# Nanobody design review: the ZMYND11 winged helix domain

The target was the SAMD1-like winged helix domain of mouse zinc finger MYND domain-containing protein 11.

Target sequence: KRRQADTKAIQHLWAAIEIIRNQKQIANIDRITKYMSRVHGMHPKETTRQLSLAVKDGLIVETLTVGCKGSKAGIEQ

Starting nanobody, numbered sequentially along the chain: EVQLVESGGGLVQPGGSLTLSCAASGFTISNYFMAWYRQAPGKKRELVAGINDSGKTLYMDSVKGRFTISRDNAKNSVYLQMNSLRAEDTAVYYCAARLLTRARMAYWGQGTLVTVSS

Predicted starting complex, target first:
Amino acid sequence: KRRQADTKAIQHLWAAIEIIRNQKQIANIDRITKYMSRVHGMHPKETTRQLSLAVKDGLIVETLTVGCKGSKAGIEQ
Amino acid sequence: EVQLVESGGGLVQPGGSLTLSCAASGFTISNYFMAWYRQAPGKKRELVAGINDSGKTLYMDSVKGRFTISRDNAKNSVYLQMNSLRAEDTAVYYCAARLLTRARMAYWGQGTLVTVSS
């Protein structure tokens, strides 16, 4: 059992999150797993495993939807 | 104005080594995910290596064990040590930066050419 997220999986997850957010939606686990299944054929269970590892490693950052978080003054994207 | 400036590219023989440098100006890299991408002629740009704000790294499979990414926040710079170079490593190498709290890429450099040829 791997303890680190796979580099290709991380890149696919980054793309999924970007696409969902570009559609003005919250990139929650349900939407991410549906995207990864539809686009990459990845089972929802494996997507959840890779996402958890990426968050643990600080390569994907969880963002709270109800509070101000993460943005620094003067930096916009 | 924001800039990422790569240097250290050149011609090297197979099995050789190069160190690429990326100097950032106009922003402080401390809170950024920093990465090296490369693009060979006729191919899509691909992630080579990345390093987050706490120093956690990732690498594409073909460079693991041969390339090492590092950051020096005091010098506002990122490096790629490339060892055991192969012809397939020939590409333009780009430095890139983004905030990990945002999915969007913020900044790209202009690239530095690495040619691996006998």

All structures and outcomes here were predicted rather than measured, and real binding may differ.

## Candidate 1: N31Q

Binder N31, in CDR1, had no consistent target contact. Following N31Q, predicted binding was essentially unaltered, and the starting design remained the running best. Glutamine found no steady partner either, which probably explains the indifference, although some contacts changed elsewhere.

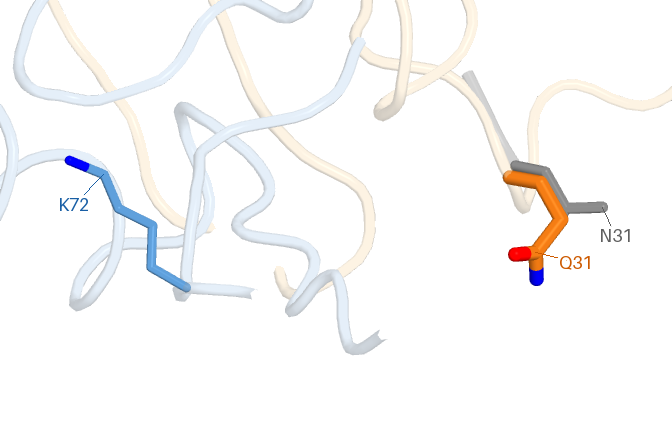
N31Q with target K72, showing the old side chain in gray, the new one in orange and the target in blue. Only one of the repeated predictions is pictured each time, with dashes for its possible hydrogen bonds; a bond that most other predictions lack is treated as absent in the text.

## Candidate 2: A103P

Binder A103, in CDR3, rested against the target's helical E18. The key point about A103P was that it weakened the predicted interaction. No reliable binding arrangement emerged, perhaps because proline restricted the loop's backbone.

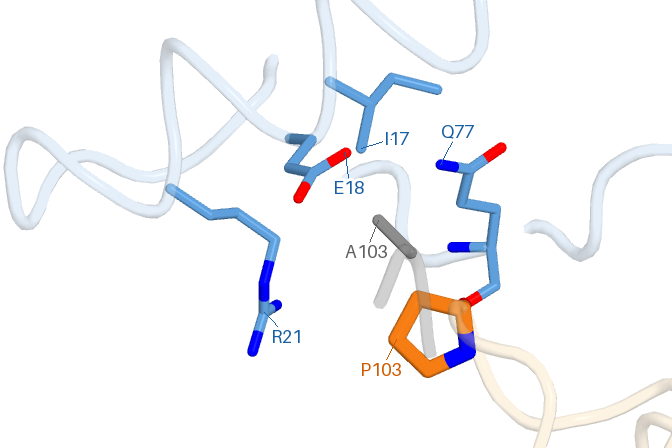
A103P with target I17, E18, R21 and Q77.

## Candidate 3: Y59K

Binder Y59, in CDR2, hydrogen-bonded through its backbone to target T7. Introduced into the running best, Y59K produced a loss in predicted binding. Lysine kept that bond, but other binder residues lost contacts with target G58, W14 and E18, suggesting that the ring had helped position the binding face.

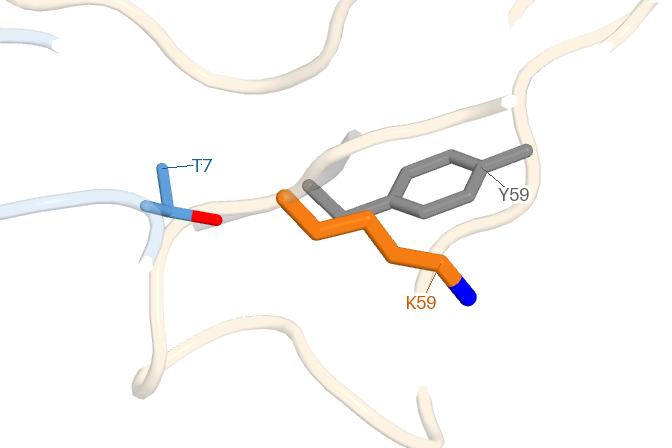
Y59K with target T7.

## Candidate 4: R98L

Binder R98, in CDR3, lay against the target's helical W14. Following R98L, predicted binding was greatly reduced. The complex became uncertain. A long, positive side chain can interact favorably with a tryptophan ring, and leucine probably could not substitute.

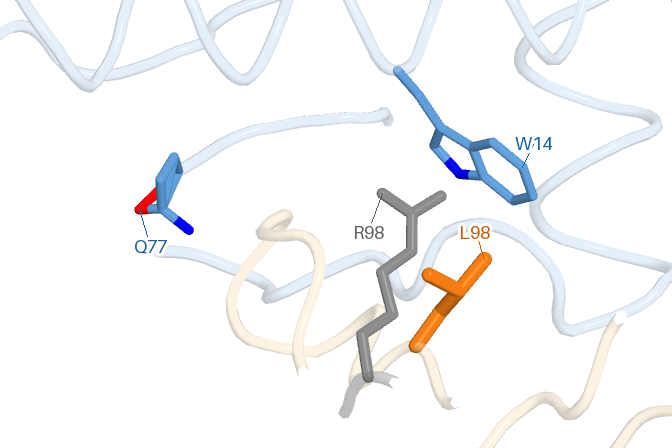
R98L with target W14 and Q77.

## Candidate 5: L99P, L100V, A106S

In the binder's CDR3, L99 grazed target Q77, L100 grazed target G58 and V61, and A106 had no steady partner. Together, L99P, L100V and A106S weakened the modelled interaction. The binder could not be placed reliably. Proline may have distorted the loop, but no swap was tested alone.

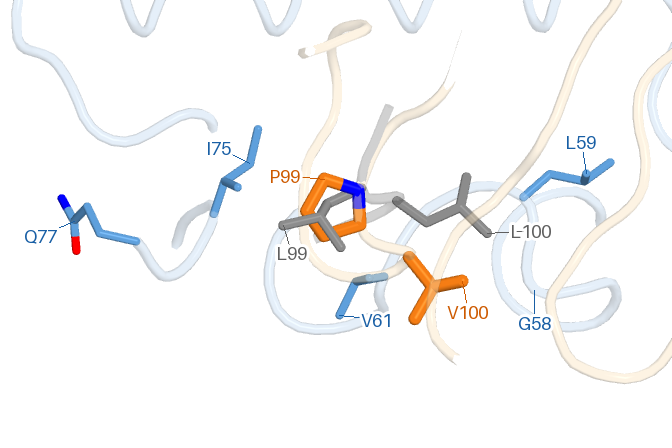
L100V and L99P with target G58, L59, V61, I75 and Q77.

## Candidate 6: R98T

This swap again replaced the binder arginine lying against target W14. Introduced into the running best, R98T produced a large loss in predicted binding. No dependable complex remained. Polar threonine failed as leucine had, pointing to a need for reach, positive charge or both.

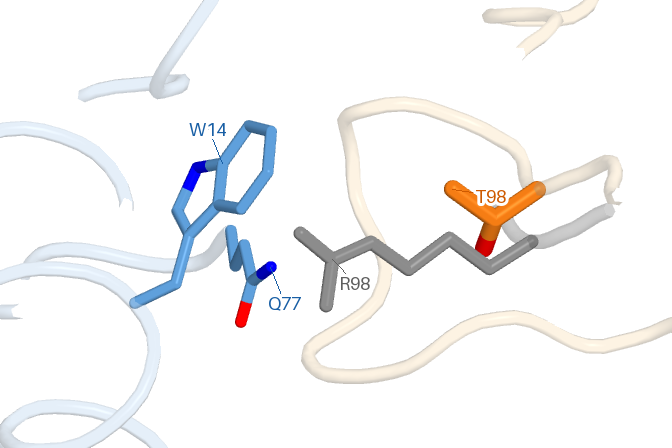
R98T with target W14 and Q77.

## Candidate 7: L99Y, A103P, M105K

In the binder's CDR3, L99 brushed target Q77, A103 met target E18, and M105 had no steady contact. Following L99Y, A103P and M105K, predicted binding was reduced.

Binder Y99 still only brushed Q77, P103 met target R21 and E76, and K105 stayed unengaged. The framework gained contacts with target T7 and Q11, but binder L58 left target I10 and W14. These mixed changes did not single out a cause.

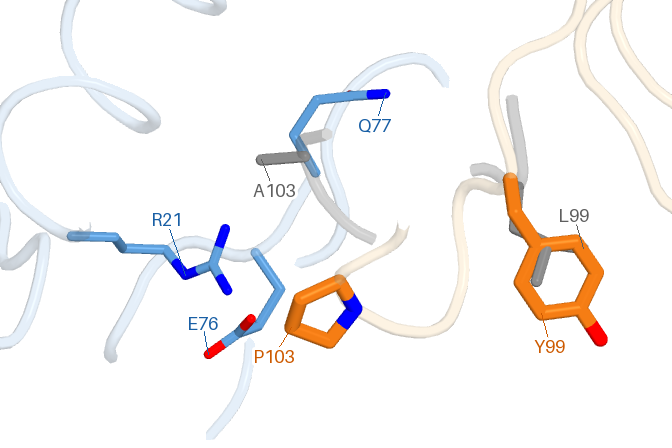
A103P and L99Y with target R21, E76 and Q77, the old binder overlaid on the new pose.

## Candidate 8: N52L

Binder N52, in CDR2, hydrogen-bonded to the backbone of target D57 and G58. The effect of N52L was to strengthen the predicted interaction, and this candidate became the running best.

Leucine only skimmed target D57, G58 and L59. In the binder's framework, Y37 and the R45 backbone gained target Q11, and L47 gained target T7, while CDR2 lost contacts with target I10, W14 and T7. Replacing the short asparagine may have let the binder settle differently against the helix.

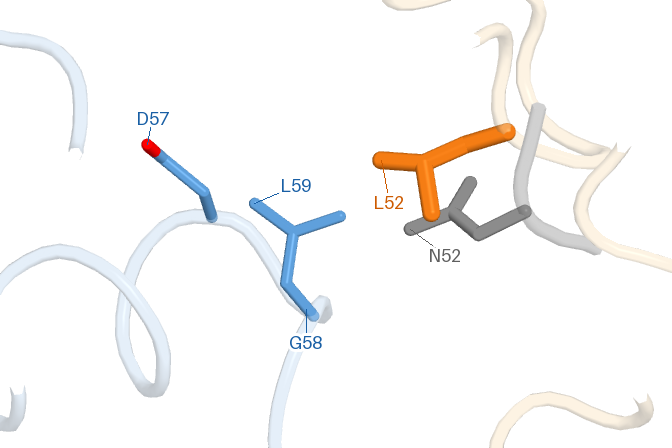
N52L with target D57, G58 and L59.

## Candidate 9: L58M, R98F, A103S

Binder L58, in CDR2, now touched target Q4, T7 and L59, while R98 met target W14 and A103 met target I17 and Q77. Introduced into the running best, L58M, R98F and A103S produced a large loss in predicted binding. No trustworthy arrangement emerged. Earlier results made the loss of R98 a plausible cause, though it was not isolated here.

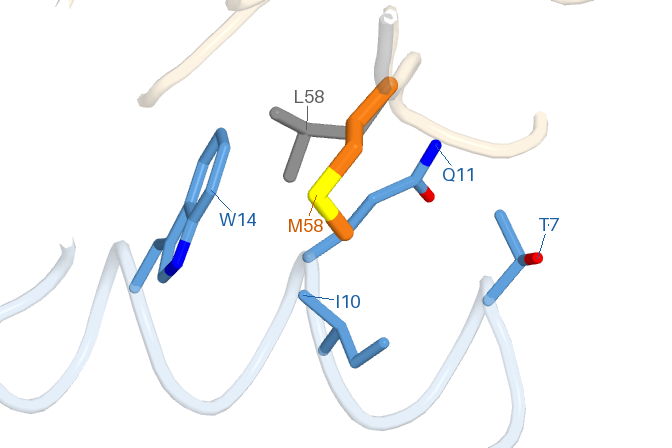
L58M with target T7, I10, Q11 and W14, the old binder overlaid on the new pose.

## Candidate 10: A103P

With N52L in place, binder A103 sat against target I17 and Q77. Following A103P, predicted binding was reduced. Proline made only glancing contact with target R21, E76 and Q77. The binder shifted, regaining L58's contacts with target I10 and W14, but its F33 left target L59 and its Y37 and R45 left target Q11. A stiffened loop may have forced that trade.

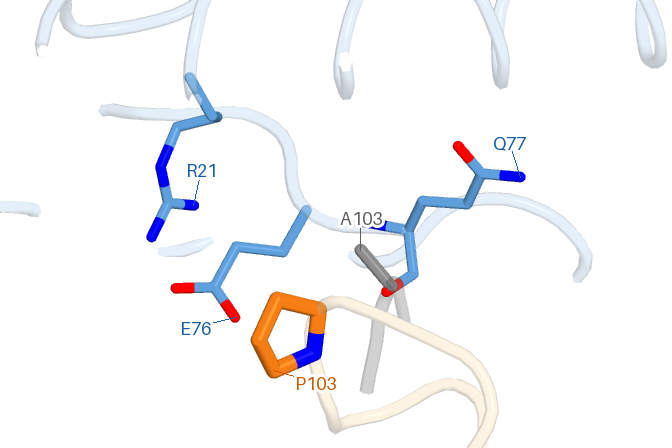
A103P with target R21, E76 and Q77, the old binder overlaid on the new pose.

## Candidate 11: L99Y, A103P, M105K

Binder L99 now had no steady partner, A103 met target I17 and Q77, and M105 lay on target W14. Together, L99Y, A103P and M105K left the predicted interaction about the same and were not kept.

The binder shifted: Y99 lay against target A73 and G74, with a backbone hydrogen bond to A73, while P103 met target R21 and K105 lacked methionine's contact. New contacts with the target loop may have offset the costs, which would explain the difference from candidate 7.

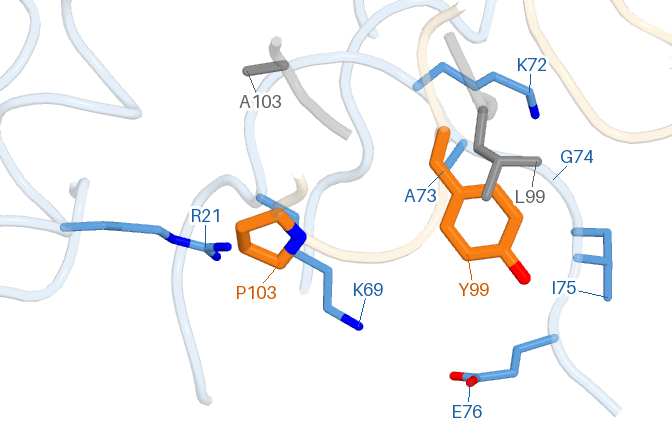
L99Y and A103P with target residues including R21, A73 and G74.

## Candidate 12: R98K

Binder R98 still rested on target W14. Introduced into the running best, R98K produced a gain in predicted binding and was carried forward. Lysine kept the W14 contact, consistent with a preference for a long cation beside the ring. The contacts did not explain its advantage over arginine.

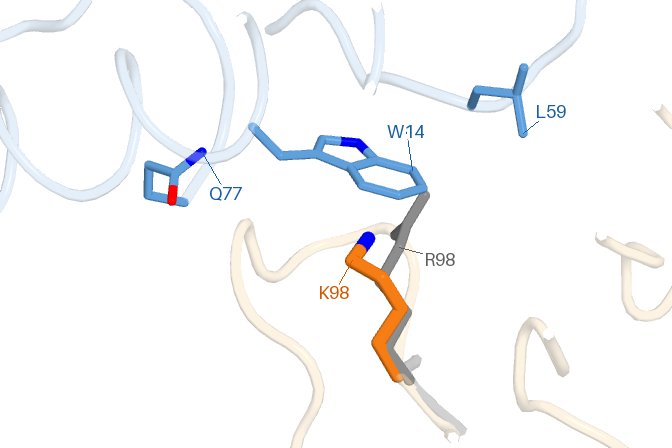
R98K with target W14, L59 and Q77.

## Candidate 13: L52R

Binder L52 now lay against target G58 and L59. Following L52R, predicted binding was essentially unaltered, so leucine stayed. Arginine hydrogen-bonded to the target's D57 backbone, and contacts around target R2 rearranged, costing binder D61 its salt bridge. Gains and losses may have cancelled, and a strictly hydrophobic residue appeared unnecessary here.

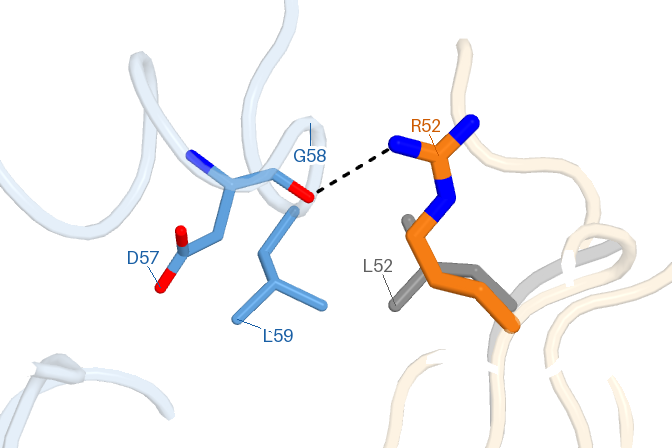
L52R with target D57, G58 and L59.

## Candidate 14: L58D

Binder L58 nestled against target Q4, T7 and L59. The key point about L58D was that it greatly weakened the predicted interaction. The binder had no reliable placement, probably because aspartate put a charge where nonpolar packing had been.

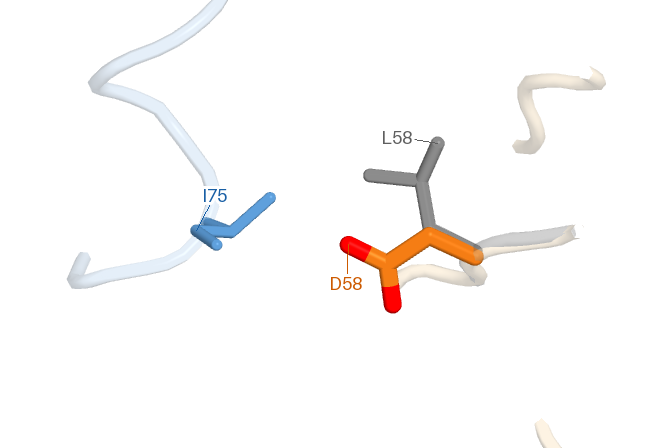
L58D with target I75, the old binder overlaid on the new pose.

## Candidate 15: L100T, T101H, A103Y

In the binder's CDR3, L100 touched target L59, and T101 grazed target V61, E76 and Q77. Binder A103 met target I17 and E18, with a backbone hydrogen bond to Q77. Introduced into the running best, L100T, T101H and A103Y produced a slight gain in predicted binding, and all were kept.

Binder Y103 spread across target W14, I17, E18, R21 and I60 and hydrogen-bonded to the V61 backbone. Binder H101 rested on target Q77, while T100 only brushed target L59 and V61. Tyrosine may have filled space between helix and loop, with losses such as binder R104's salt bridge to target E18 limiting the benefit. No swap could be credited alone.

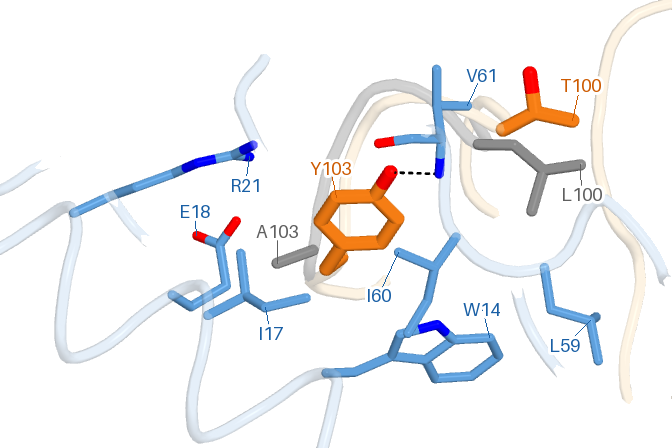
A103Y and L100T with target W14, I17, E18, R21, L59, I60 and V61.

## Candidate 16: K98R, H101S, Y103P

Binder K98 touched target W14, H101 touched target Q77, and Y103 spanned the target's helix and loop. Following K98R, H101S and Y103P, predicted binding was greatly reduced.

Arginine kept W14 and added hydrogen bonds to target Q77 and the L59 backbone. Serine merely grazed target V61 and Q77, and proline met only Q77. Losing tyrosine's broad contact probably contributed, as may the reversal of R98K.

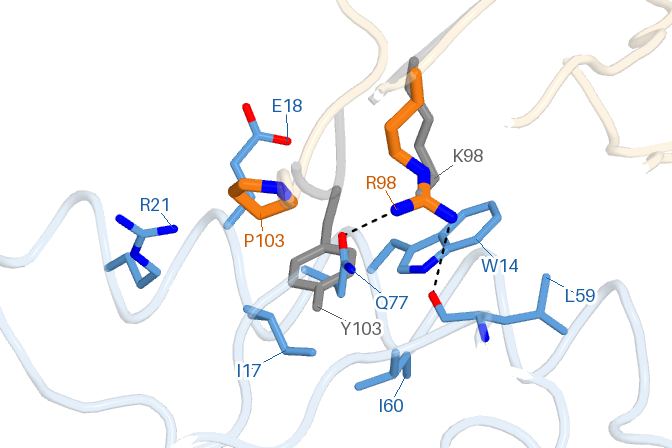
Y103P and K98R with target W14, I17, E18, R21, L59, I60 and Q77.

## Candidate 17: H101S

Binder H101 lay against target Q77. On its own, H101S left the predicted interaction about the same, and histidine stayed. Serine lightly touched target R21 and V61. The histidine contact therefore seemed dispensable, suggesting that candidate 16 had suffered mainly from its other swaps.

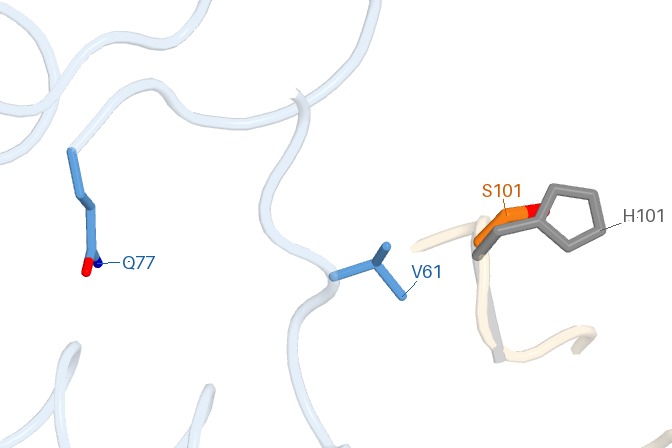
H101S with target V61 and Q77.

## What the predictions favored

The overall best was candidate 15, carrying N52L, R98K, L100T, T101H and A103Y. Its predicted binding was far better than the starting design's, and its interface was modelled with confidence.

Final sequence: EVQLVESGGGLVQPGGSLTLSCAASGFTISNYFMAWYRQAPGKKRELVAGILDSGKTLYMDSVKGRFTISRDNAKNSVYLQMNSLRAEDTAVYYCAAKLTHRYRMAYWGQGTLVTVSS

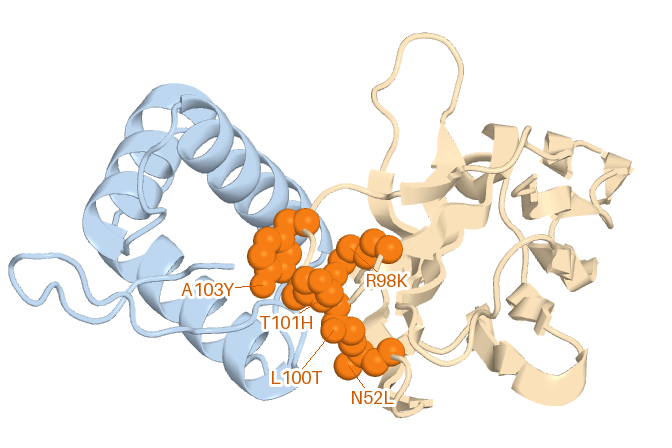
The final complex, with the target in pale blue, the binder in pale orange and side chains changed from the start as orange spheres.

The predictions favored surrounding target W14 with binder F33, L47, K98, Y103 and M105. Position 98 called for a long, positive side chain, with lysine preferred to arginine. Tyrosine at 103 reached both helix and loop, although its benefit was never isolated.

In CDR2, the predictions favored leucine at 58 against target Q4, T7 and L59, tyrosine over lysine at 59, and leucine or arginine over asparagine at 52. Binder K56 formed a salt bridge with target D57, and framework Y37, R45 and L47 held target Q11, but these were never varied. Binder positions 31 and 101 tolerated the polar alternatives tried.

The swaps to avoid in the binder were leucine or threonine at 98, aspartate at 58, and proline at 103, which at best broke even alongside other changes.